# Designing a nanobody against holo-[acyl-carrier-protein] synthase

The target is holo-[acyl-carrier-protein] synthase from the PVC group.

Target sequence: MKGRGIRGIGIDLVENDRMEAVIERWGARFKDKVFSPAEQAYCDSKGFPAQHYAGRFAIKEAVTKALGTGMGPLVAWRDIEVERDENTGAPSVRLSPRVRRMIGSGEILVSLSHTRRYAVAQALWIAPASRQRGGSRN

Starting nanobody, numbered sequentially along its chain: EVQLVESGGGLVQPGGSLRLSCVGSGRTSFIIYTGWYRQAPGQEPEFLARIIFSGSTKYADSVKGRFTISRDLAKSTVYLQMDYLKPEDTAVYYCNAESLSQPPDAWGQGTQVTVSS

Modelled complex:
Amino acid sequence: MKGRGIRGIGIDLVENDRMEAVIERWGARFKDKVFSPAEQAYCDSKGFPAQHYAGRFAIKEAVTKALGTGMGPLVAWRDIEVERDENTGAPSVRLSPRVRRMIGSGEILVSLSHTRRYAVAQALWIAPASRQRGGSRN
Amino acid sequence: EVQLVESGGGLVQPGGSLRLSCVGSGRTSFIIYTGWYRQAPGQEPEFLARIIFSGSTKYADSVKGRFTISRDLAKSTVYLQMDYLKPEDTAVYYCNAESLSQPPDAWGQGTQVTVSS
């Protein structure tokens, strides 16, 4: 990341058992609001789906914190798709066109770790590799 | 940390109306649940109403038909519209929010509602 500025950072922590309880209680109403069909298929294929749902939830929250928006009118849950590198298993995010426009040629990097109880995610918003573009004006 | 701030309390005559607001500030998190509670001196806290992420609402029997919970997602605000207020509605009103992220729960400091002539 030589010569690139960090524009924002986010971290989020989610309890796996709480995610499991939410999924049990509200099922598809919750899952469809937050997760794409592809994300659900991935998580549902796992032995402990709630852990993987918690991870993707934590990534999405961390991304919105790094952007400084939170989840809401500017960035919705479905604007952020969590993907997995087939070779390394590392998570990445694919952004909807409207969120991509917010960051231009910048990048969002994510990392995820979890235990039996928790998922924790971090997100970094990285500026383009160049001097900071012209300063803001009034 | 998410902070909740209630506002809209005050003194009102019996039969009057008030609209309470619960504004979330600080880090933004997905909110599963926002609820309203009240506590009068010497009494246990009482659940009044809640709204969840889907927009679904639930009311305590004691306020059904008089109180309405609603939200404005763009403003990160949940409202409690209170109509036909009675002296027994006098209490400190609190909002509470639950999220999947840490910290999992947040409570406001409360706003006083007094119904008297």
């Amino acid at each position: 990341m030589k010569g690139r500025g960090i524009r924002g950072i986010g971290i989020d922590l989610v309890e796996n058992d709480r995610m499991e309880a939410v999924i049990e209680r509200w099922g598809a109403r919750f899952k469809d609001k937050v997760f794409s069909p592809a994300e659900q298929a991935y998580c549902d294929s796992k032995g402990f789906p709630a852990q993987h749902y918690a991870g993707r939830f934590a990534i999405k929250e961390a991304v919105t914190k790094a952007l400084g928006t939170g989840m809401g009118p500017l960035v919705a849950w479905r604007d952020i798709e969590v993907e997995r590198d087939e070779n390394t298993g590392a998570p990445s995010v694919r952004l909807s066109p409207r969120v991509r426009r917010m960051i231009g040629s910048g990048e969002i990097l994510v990392s995820l770790s979890h235990t039996r109880r928790y998922a924790v995610a971090q997100a970094l918003w990285i500026a383009p590799a160049s001097r900071q573009r012209g300063g803001s004006r009034n | 940390e998410v902070q909740l701030v209630e506002s809209g309390g005050g003194l009102v005559q019996p039969g009057g109306s008030l609209r309470l607001s619960c504004v979330g500030s600080g880090r933004t998190s997905f909110i599963i649940y926002t609820g309203w509670y009240r506590q009068a001196p010497g009494q246990e806290p009482e659940f009044l109403a809640r709204i969840i992420f889907s927009g679904s609402t639930k009311y305590a029997d004691s306020v059904k038909g008089r109180f309405t919970i609603s939200r404005d997602l763009a403003k990160s605000t949940v409202y409690l519209q209170m109509d036909y207020l009675k002296p027994e509605d006098t209490a400190v009103y609190y909002c509470n929010a639950e999220s999947l992220s840490q910290p999992p729960d947040a409570w406001g400091q409360g706003t006083q509602v007094t119904v008297s002539s």

The structures and binding effects described here are inferred by computation, not observed in experiments.

## The nanobody's three binding loops

What happens when the binder takes T to H at position 28, F to L at 53, E to D at 98 and Q to I at 102? These substitutions span CDR1, CDR2 and CDR3. The starting design has no reliable placement on the target, so its contacts are unknown.

Prediction: The set is expected to hurt. The candidate cannot be placed reliably either, so no contact explains the result. The starting design remains the parent, the best design so far and the base for the next candidate.

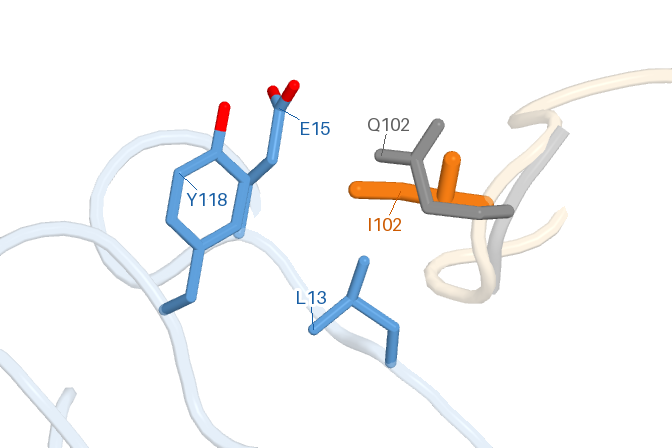
Q to I at binder position 102, with the old side chain in gray, the new one in orange and target L13, E15 and Y118 in blue. Each close-up shows one of several predicted models, with close polar atoms joined by dashes; some don't hold up in repeat predictions, and the text doesn't count them.

How does the parent respond to I to T at position 52, K to T at 58, Q to E at 102 and P to G at 104? The first two sit in CDR2 and the others in CDR3, all without known partners.

Prediction: Predicted binding is reduced. The binder's position stays uncertain, as does the cause, and the parent is kept.

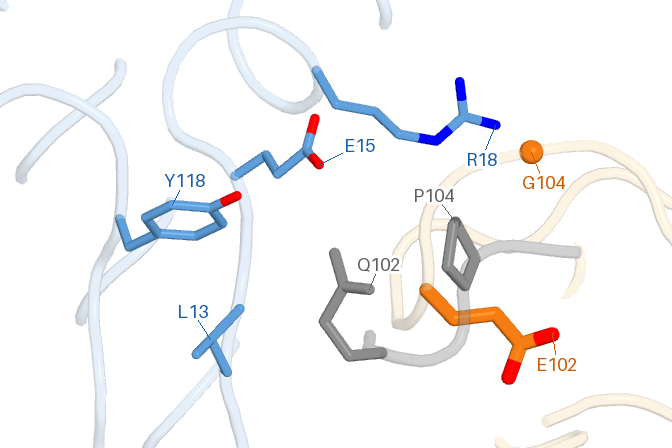
Q to E at position 102 and P to G at 104, with target L13, E15, R18 and Y118.

What about S to Q at position 29, F to K at 53, L to I at 100 and S to H at 101? All three loops change, again at residues with no assignable contacts.

Prediction: This candidate is less likely to bind, by the model, and is dropped. No dependable structure emerges to say why.

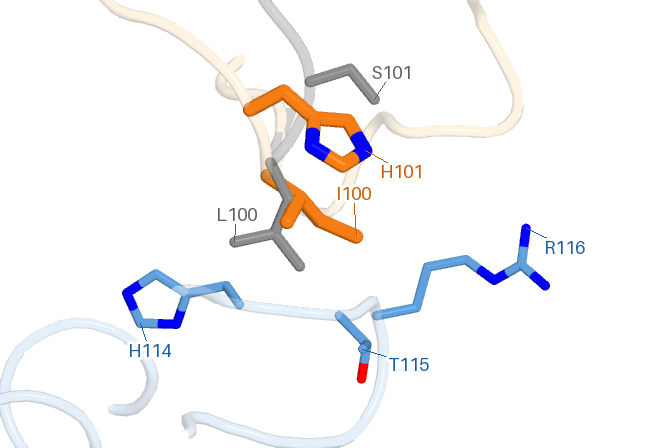
L to I at position 100 and S to H at 101, with the parent overlaid on the candidate's pose and target H114, T115 and R116 drawn.

Do the same sites suit S to G at position 29, F to P at 53, L to F at 100 and S to A at 101?

Prediction: These substitutions are predicted to be harmful, and placement remains unresolved. This candidate and the previous one both replace binder F53 and L100, but neither isolates a cause. The parent stays.

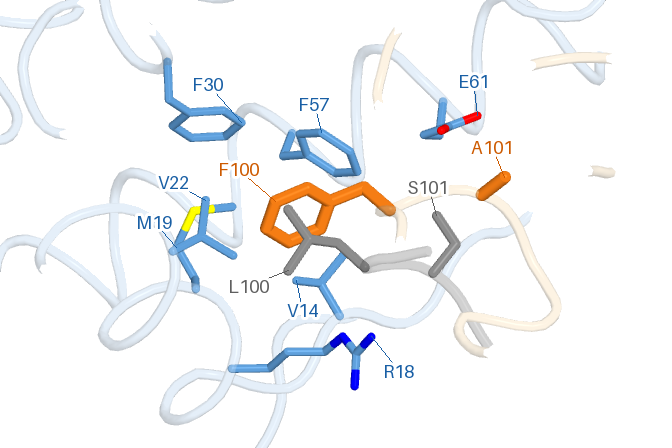
L to F at position 100 and S to A at 101, with target residues including R18, M19, V22, F30 and F57.

What does S to Y at position 101 do alone? It exchanges a small CDR3 side chain, with no established partner, for a large aromatic one.

Prediction: Predicted binding is essentially unchanged. Tyrosine alone does not settle the binder on the target, and it is not adopted.

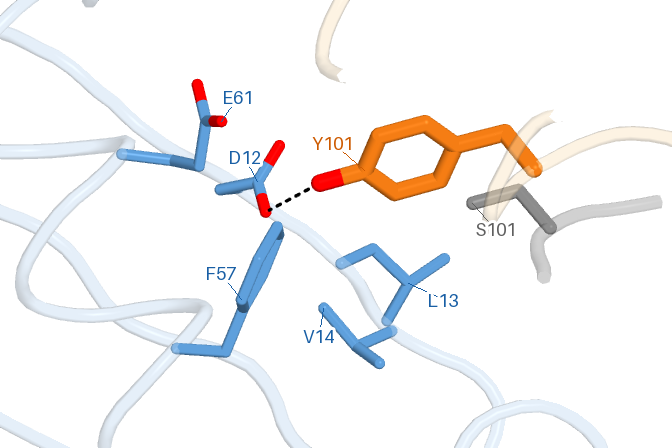
S to Y at position 101, with the parent overlaid on the candidate's pose and target D12, V14 and F57 drawn.

And if S to Y at position 101 comes with E to Q at 98, Q to E at 102 and P to D at 104? These CDR3 residues have no defined contacts in the parent, and the set moves negative charge further along the loop.

Prediction: The modelled interface improves, and this candidate becomes the parent. The binder now has a credible placement. Its Y101 hydrogen bonds to target D12 and rests against D12 and F57. Target R18 forms a hydrogen bond with binder Q98 and a backbone hydrogen bond with binder E102, while binder D104 finds no lasting partner. Since Y101 alone made little difference, the gain probably depends on one or more of its companions.

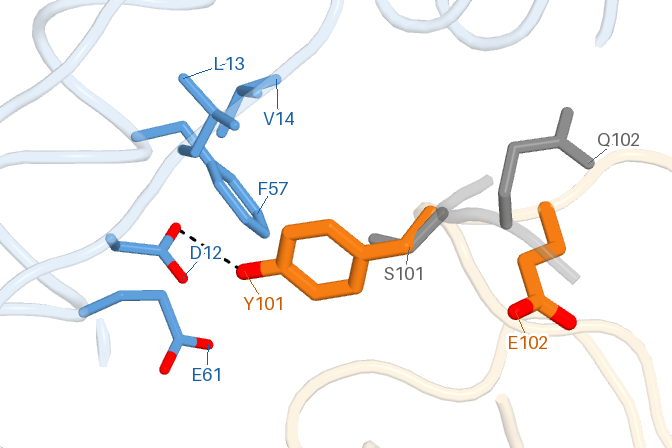
S to Y at position 101 and Q to E at 102, with the previous parent overlaid on the candidate's pose and target D12, F57 and E61 drawn.

## The target's nonpolar surface

What follows from F to L at position 30? In CDR1, binder F30 nestles against target F30, V34, F57 and W77. Leucine is also hydrophobic, but smaller and without a ring.

Prediction: The substitution is expected to hurt badly and is discarded. The binder loses its defined placement, which suggests that this largely aromatic patch needs the size and flat shape of phenylalanine as well as its greasiness.

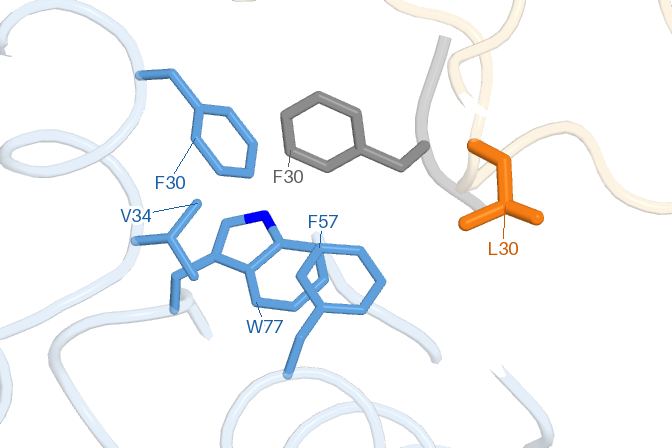
F to L at binder position 30, overlaid on the parent's pose with target F30, V34, F57 and W77.

How does a candidate fare with F to H at position 30, S to R at 56, L to D at 100 and Y to F at 101? Binder F30 occupies the aromatic patch, S56 grazes target R29, and Y101 meets target D12 and F57. Binder L100 lies against target M19, V22, F30 and F57 and has a backbone hydrogen bond to R18.

Prediction: Predicted binding is greatly reduced, no trustworthy placement remains, and the parent stands. Burying a charged aspartate among nonpolar residues is a plausible cause, though any of the four substitutions could contribute.

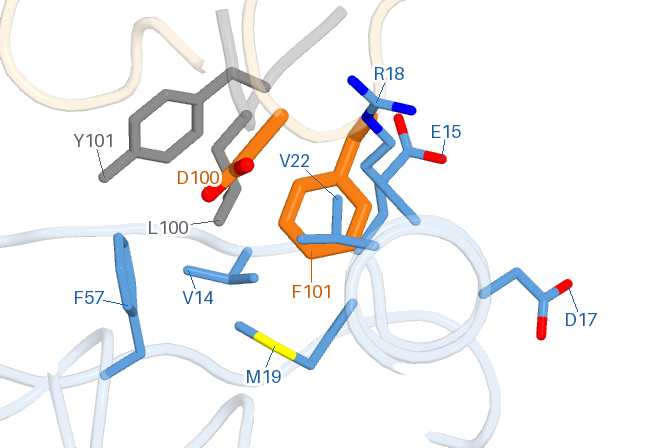
L to D at position 100 and Y to F at 101, overlaid on the parent's pose with target V14, R18, M19, V22 and F57.

Does I to L at position 32 matter? Binder I32, in CDR1, touches target V22 and W26. Leucine is the same size but branches further from the backbone.

Prediction: The change is predicted to be helpful, and L32 is carried forward. It keeps target V22 but no longer touches W26. Elsewhere, binder F30 gains contact with target K33, and binder Q98 loses its hydrogen bond to target R18. Leucine may let CDR1 sit more comfortably, but the contacts do not clearly explain the gain.

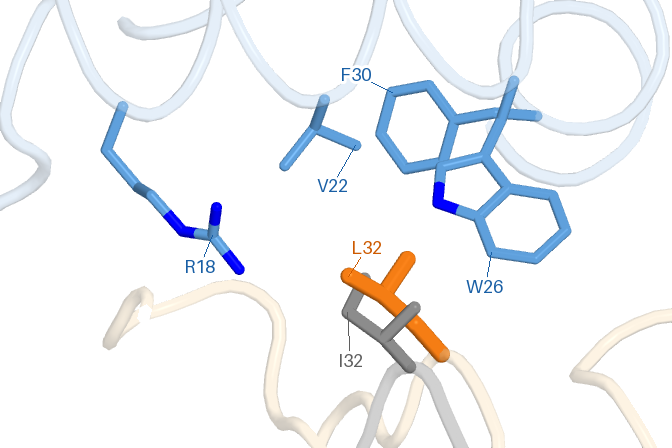
I to L at position 32, with target R18, V22, W26 and F30.

What comes of L to F at position 32, S to G at 99, L to P at 100 and E to R at 102? Binder L32 touches target V22. The other three make backbone hydrogen bonds to target R18, and L100 also covers nonpolar surface.

Prediction: The candidate is far less likely to bind, by the model, and is set aside without a clear placement. Proline and glycine may reshape CDR3, arginine may repel target R18, or phenylalanine may crowd V22. These effects cannot be separated here.

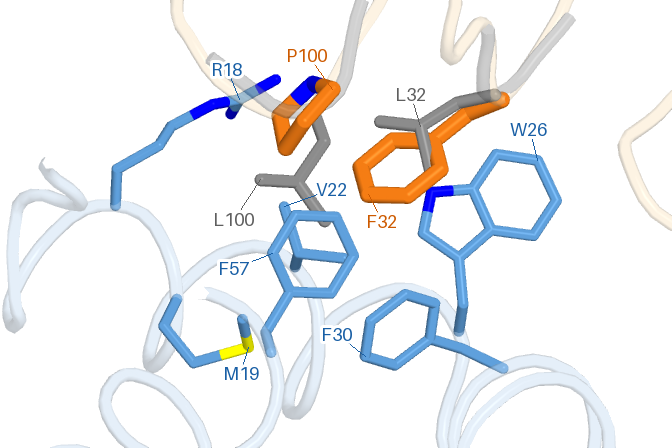
L to P at position 100 and L to F at 32, overlaid on the parent's pose with target R18, V22, W26, F30 and F57.

What is the effect of F to W at position 30, Y to K at 33, L to I at 100 and Y to F at 101? Binder F30 and L100 share target F30 and F57, binder Y33 leans on target W26, and binder Y101 hydrogen bonds to target D12.

Prediction: The modelled interface deteriorates sharply, so the parent is retained. Binder W30 keeps only F57 from the original patch and hydrogen bonds to target E61. Binder I100 loses target M19, and F101, lacking a hydroxyl, touches target V14 and F57 with no bond to D12. Positive charges also meet, with binder K33 near target R25 and binder R27 near target K65. Poorer packing and repulsion probably both contribute.

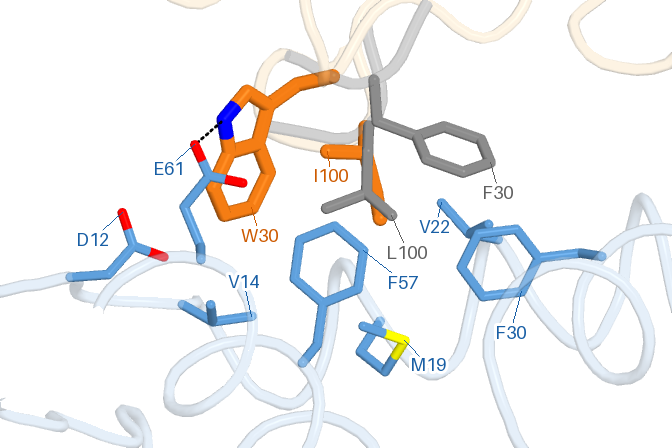
L to I at position 100 and F to W at 30, with target residues including M19, V22, F30, F57 and E61.

## Around target R18 and R29

How does E to D at position 102 play out? Binder E102 makes a backbone hydrogen bond to target R18, and aspartate carries the same charge on a shorter side chain.

Prediction: The substitution is expected to hurt, so E102 stays. D102 only brushes target R18, although binder Q98 regains its hydrogen bond to that arginine and P103 settles against it. Charge alone appears insufficient, and glutamate may better support the loop shape behind the backbone bond.

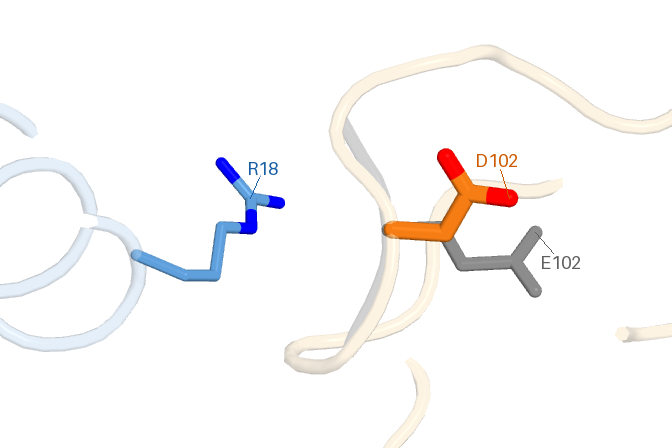
E to D at position 102, with target R18.

What does S to D at position 54 bring? Binder S54, in CDR2, has no consistent contact with the target, and aspartate adds a negative charge.

Prediction: Predicted binding is greatly improved, making this the new parent. D54 forms a salt bridge with target R29, and binder S56 now hydrogen bonds to the same arginine. At target R18, binder Q98 recovers its hydrogen bond and P103 makes contact. The charge pair likely anchors CDR2 and may steady the wider interface.

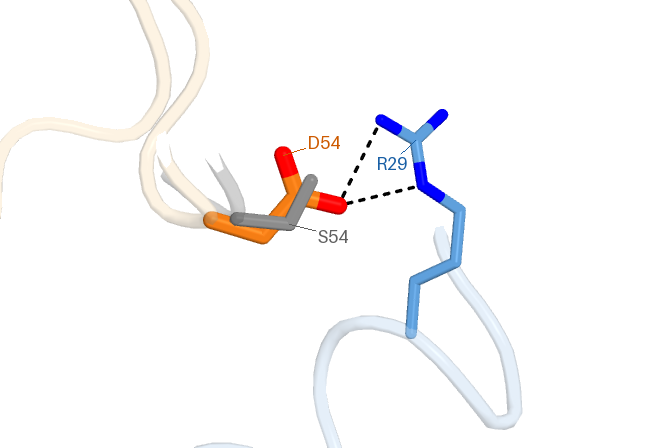
S to D at position 54, with target R29.

Does I to T at position 52 shift the balance? Binder I52 rests on target W26, and threonine is smaller and more polar.

Prediction: The substitution is predicted to be harmless but brings no clear gain, so I52 stays. T52 still meets target W26, suggesting that a smaller branched side chain is enough here.

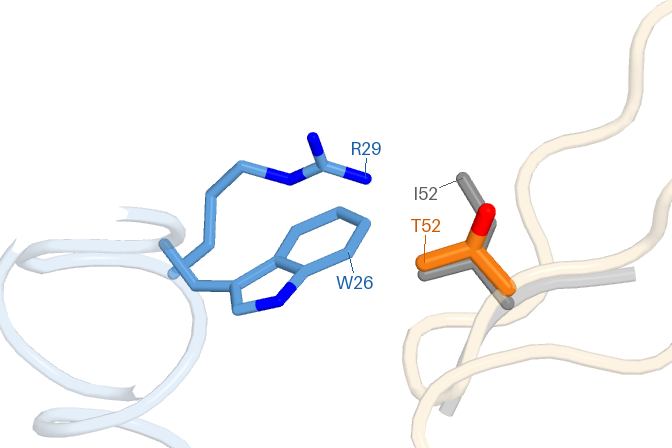
I to T at position 52, with target W26 and R29.

What about L to D at position 100 on its own? Binder L100 sits against target M19, V22, F30 and F57, with a backbone hydrogen bond to the positively charged R18.

Prediction: This is predicted to be very harmful and is not kept. The binder can no longer be placed with confidence. Despite the nearby arginine, the side chain faces nonpolar surface, where aspartate would probably lose both leucine's packing and its own surrounding water.

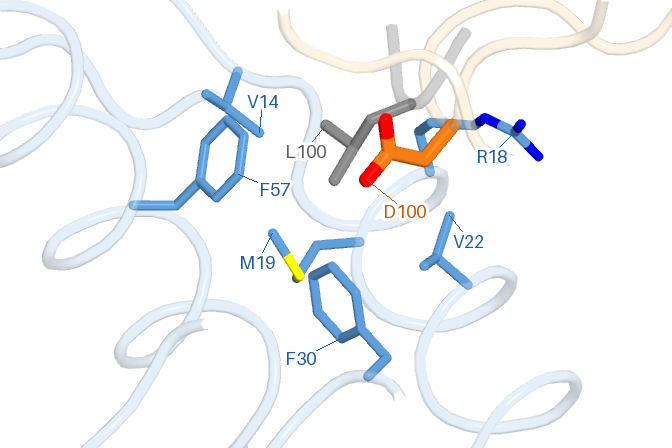
L to D at position 100, overlaid on the parent's pose with target R18, M19, V22, F30 and F57.

## The whole interface

The best design carries I to L at position 32, S to D at 54, E to Q at 98, S to Y at 101, Q to E at 102 and P to D at 104. Its interface is confidently modelled, and its predicted binding is far better than that of the starting nanobody.

Final sequence: EVQLVESGGGLVQPGGSLRLSCVGSGRTSFILYTGWYRQAPGQEPEFLARIIFDGSTKYADSVKGRFTISRDLAKSTVYLQMDYLKPEDTAVYYCNAQSLYEPDDAWGQGTQVTVSS

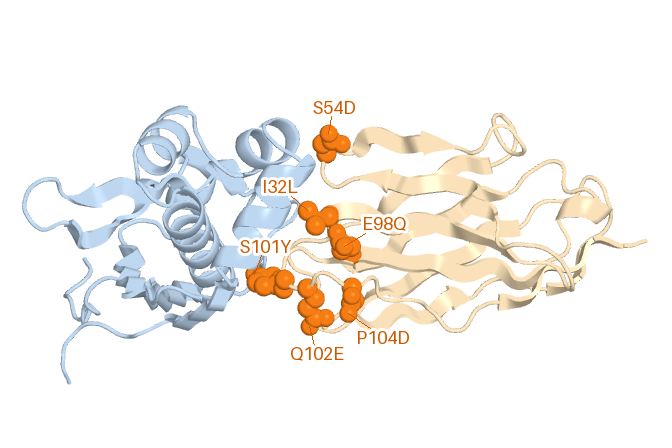
The final complex, with the target in pale blue, the binder in pale orange and side chains that differ from the start as orange spheres.

The predictions favor a hydrophobic center, with binder F30 against target F30, V34, F57 and W77, and binder L100 against target M19, V22, F30 and F57. Beside it, leucine is preferred to isoleucine at binder position 32. Binder Y33, I52 and F53 gather around target W26, and position 52 also accepts threonine.

Around that center, the predictions favor complementary polar partners, most clearly aspartate at binder position 54 for target R29, supported by binder S56. Binder Q98 and backbone hydrogen bonds at S99, L100 and E102 hold target R18. Target D12 pairs with binder Y101 and R27, and target E61 with binder S29, though their separate contributions are unknown.

The clearest things to avoid are trading the ring at binder position 30 for leucine, putting aspartate at 100 and shortening E102. Combined substitutions also caution, less directly, against proline at 100 and positive charge near target R25. For predicted binding, an added acid pays off where its side chain can pair with an arginine and costs heavily in the hydrophobic center.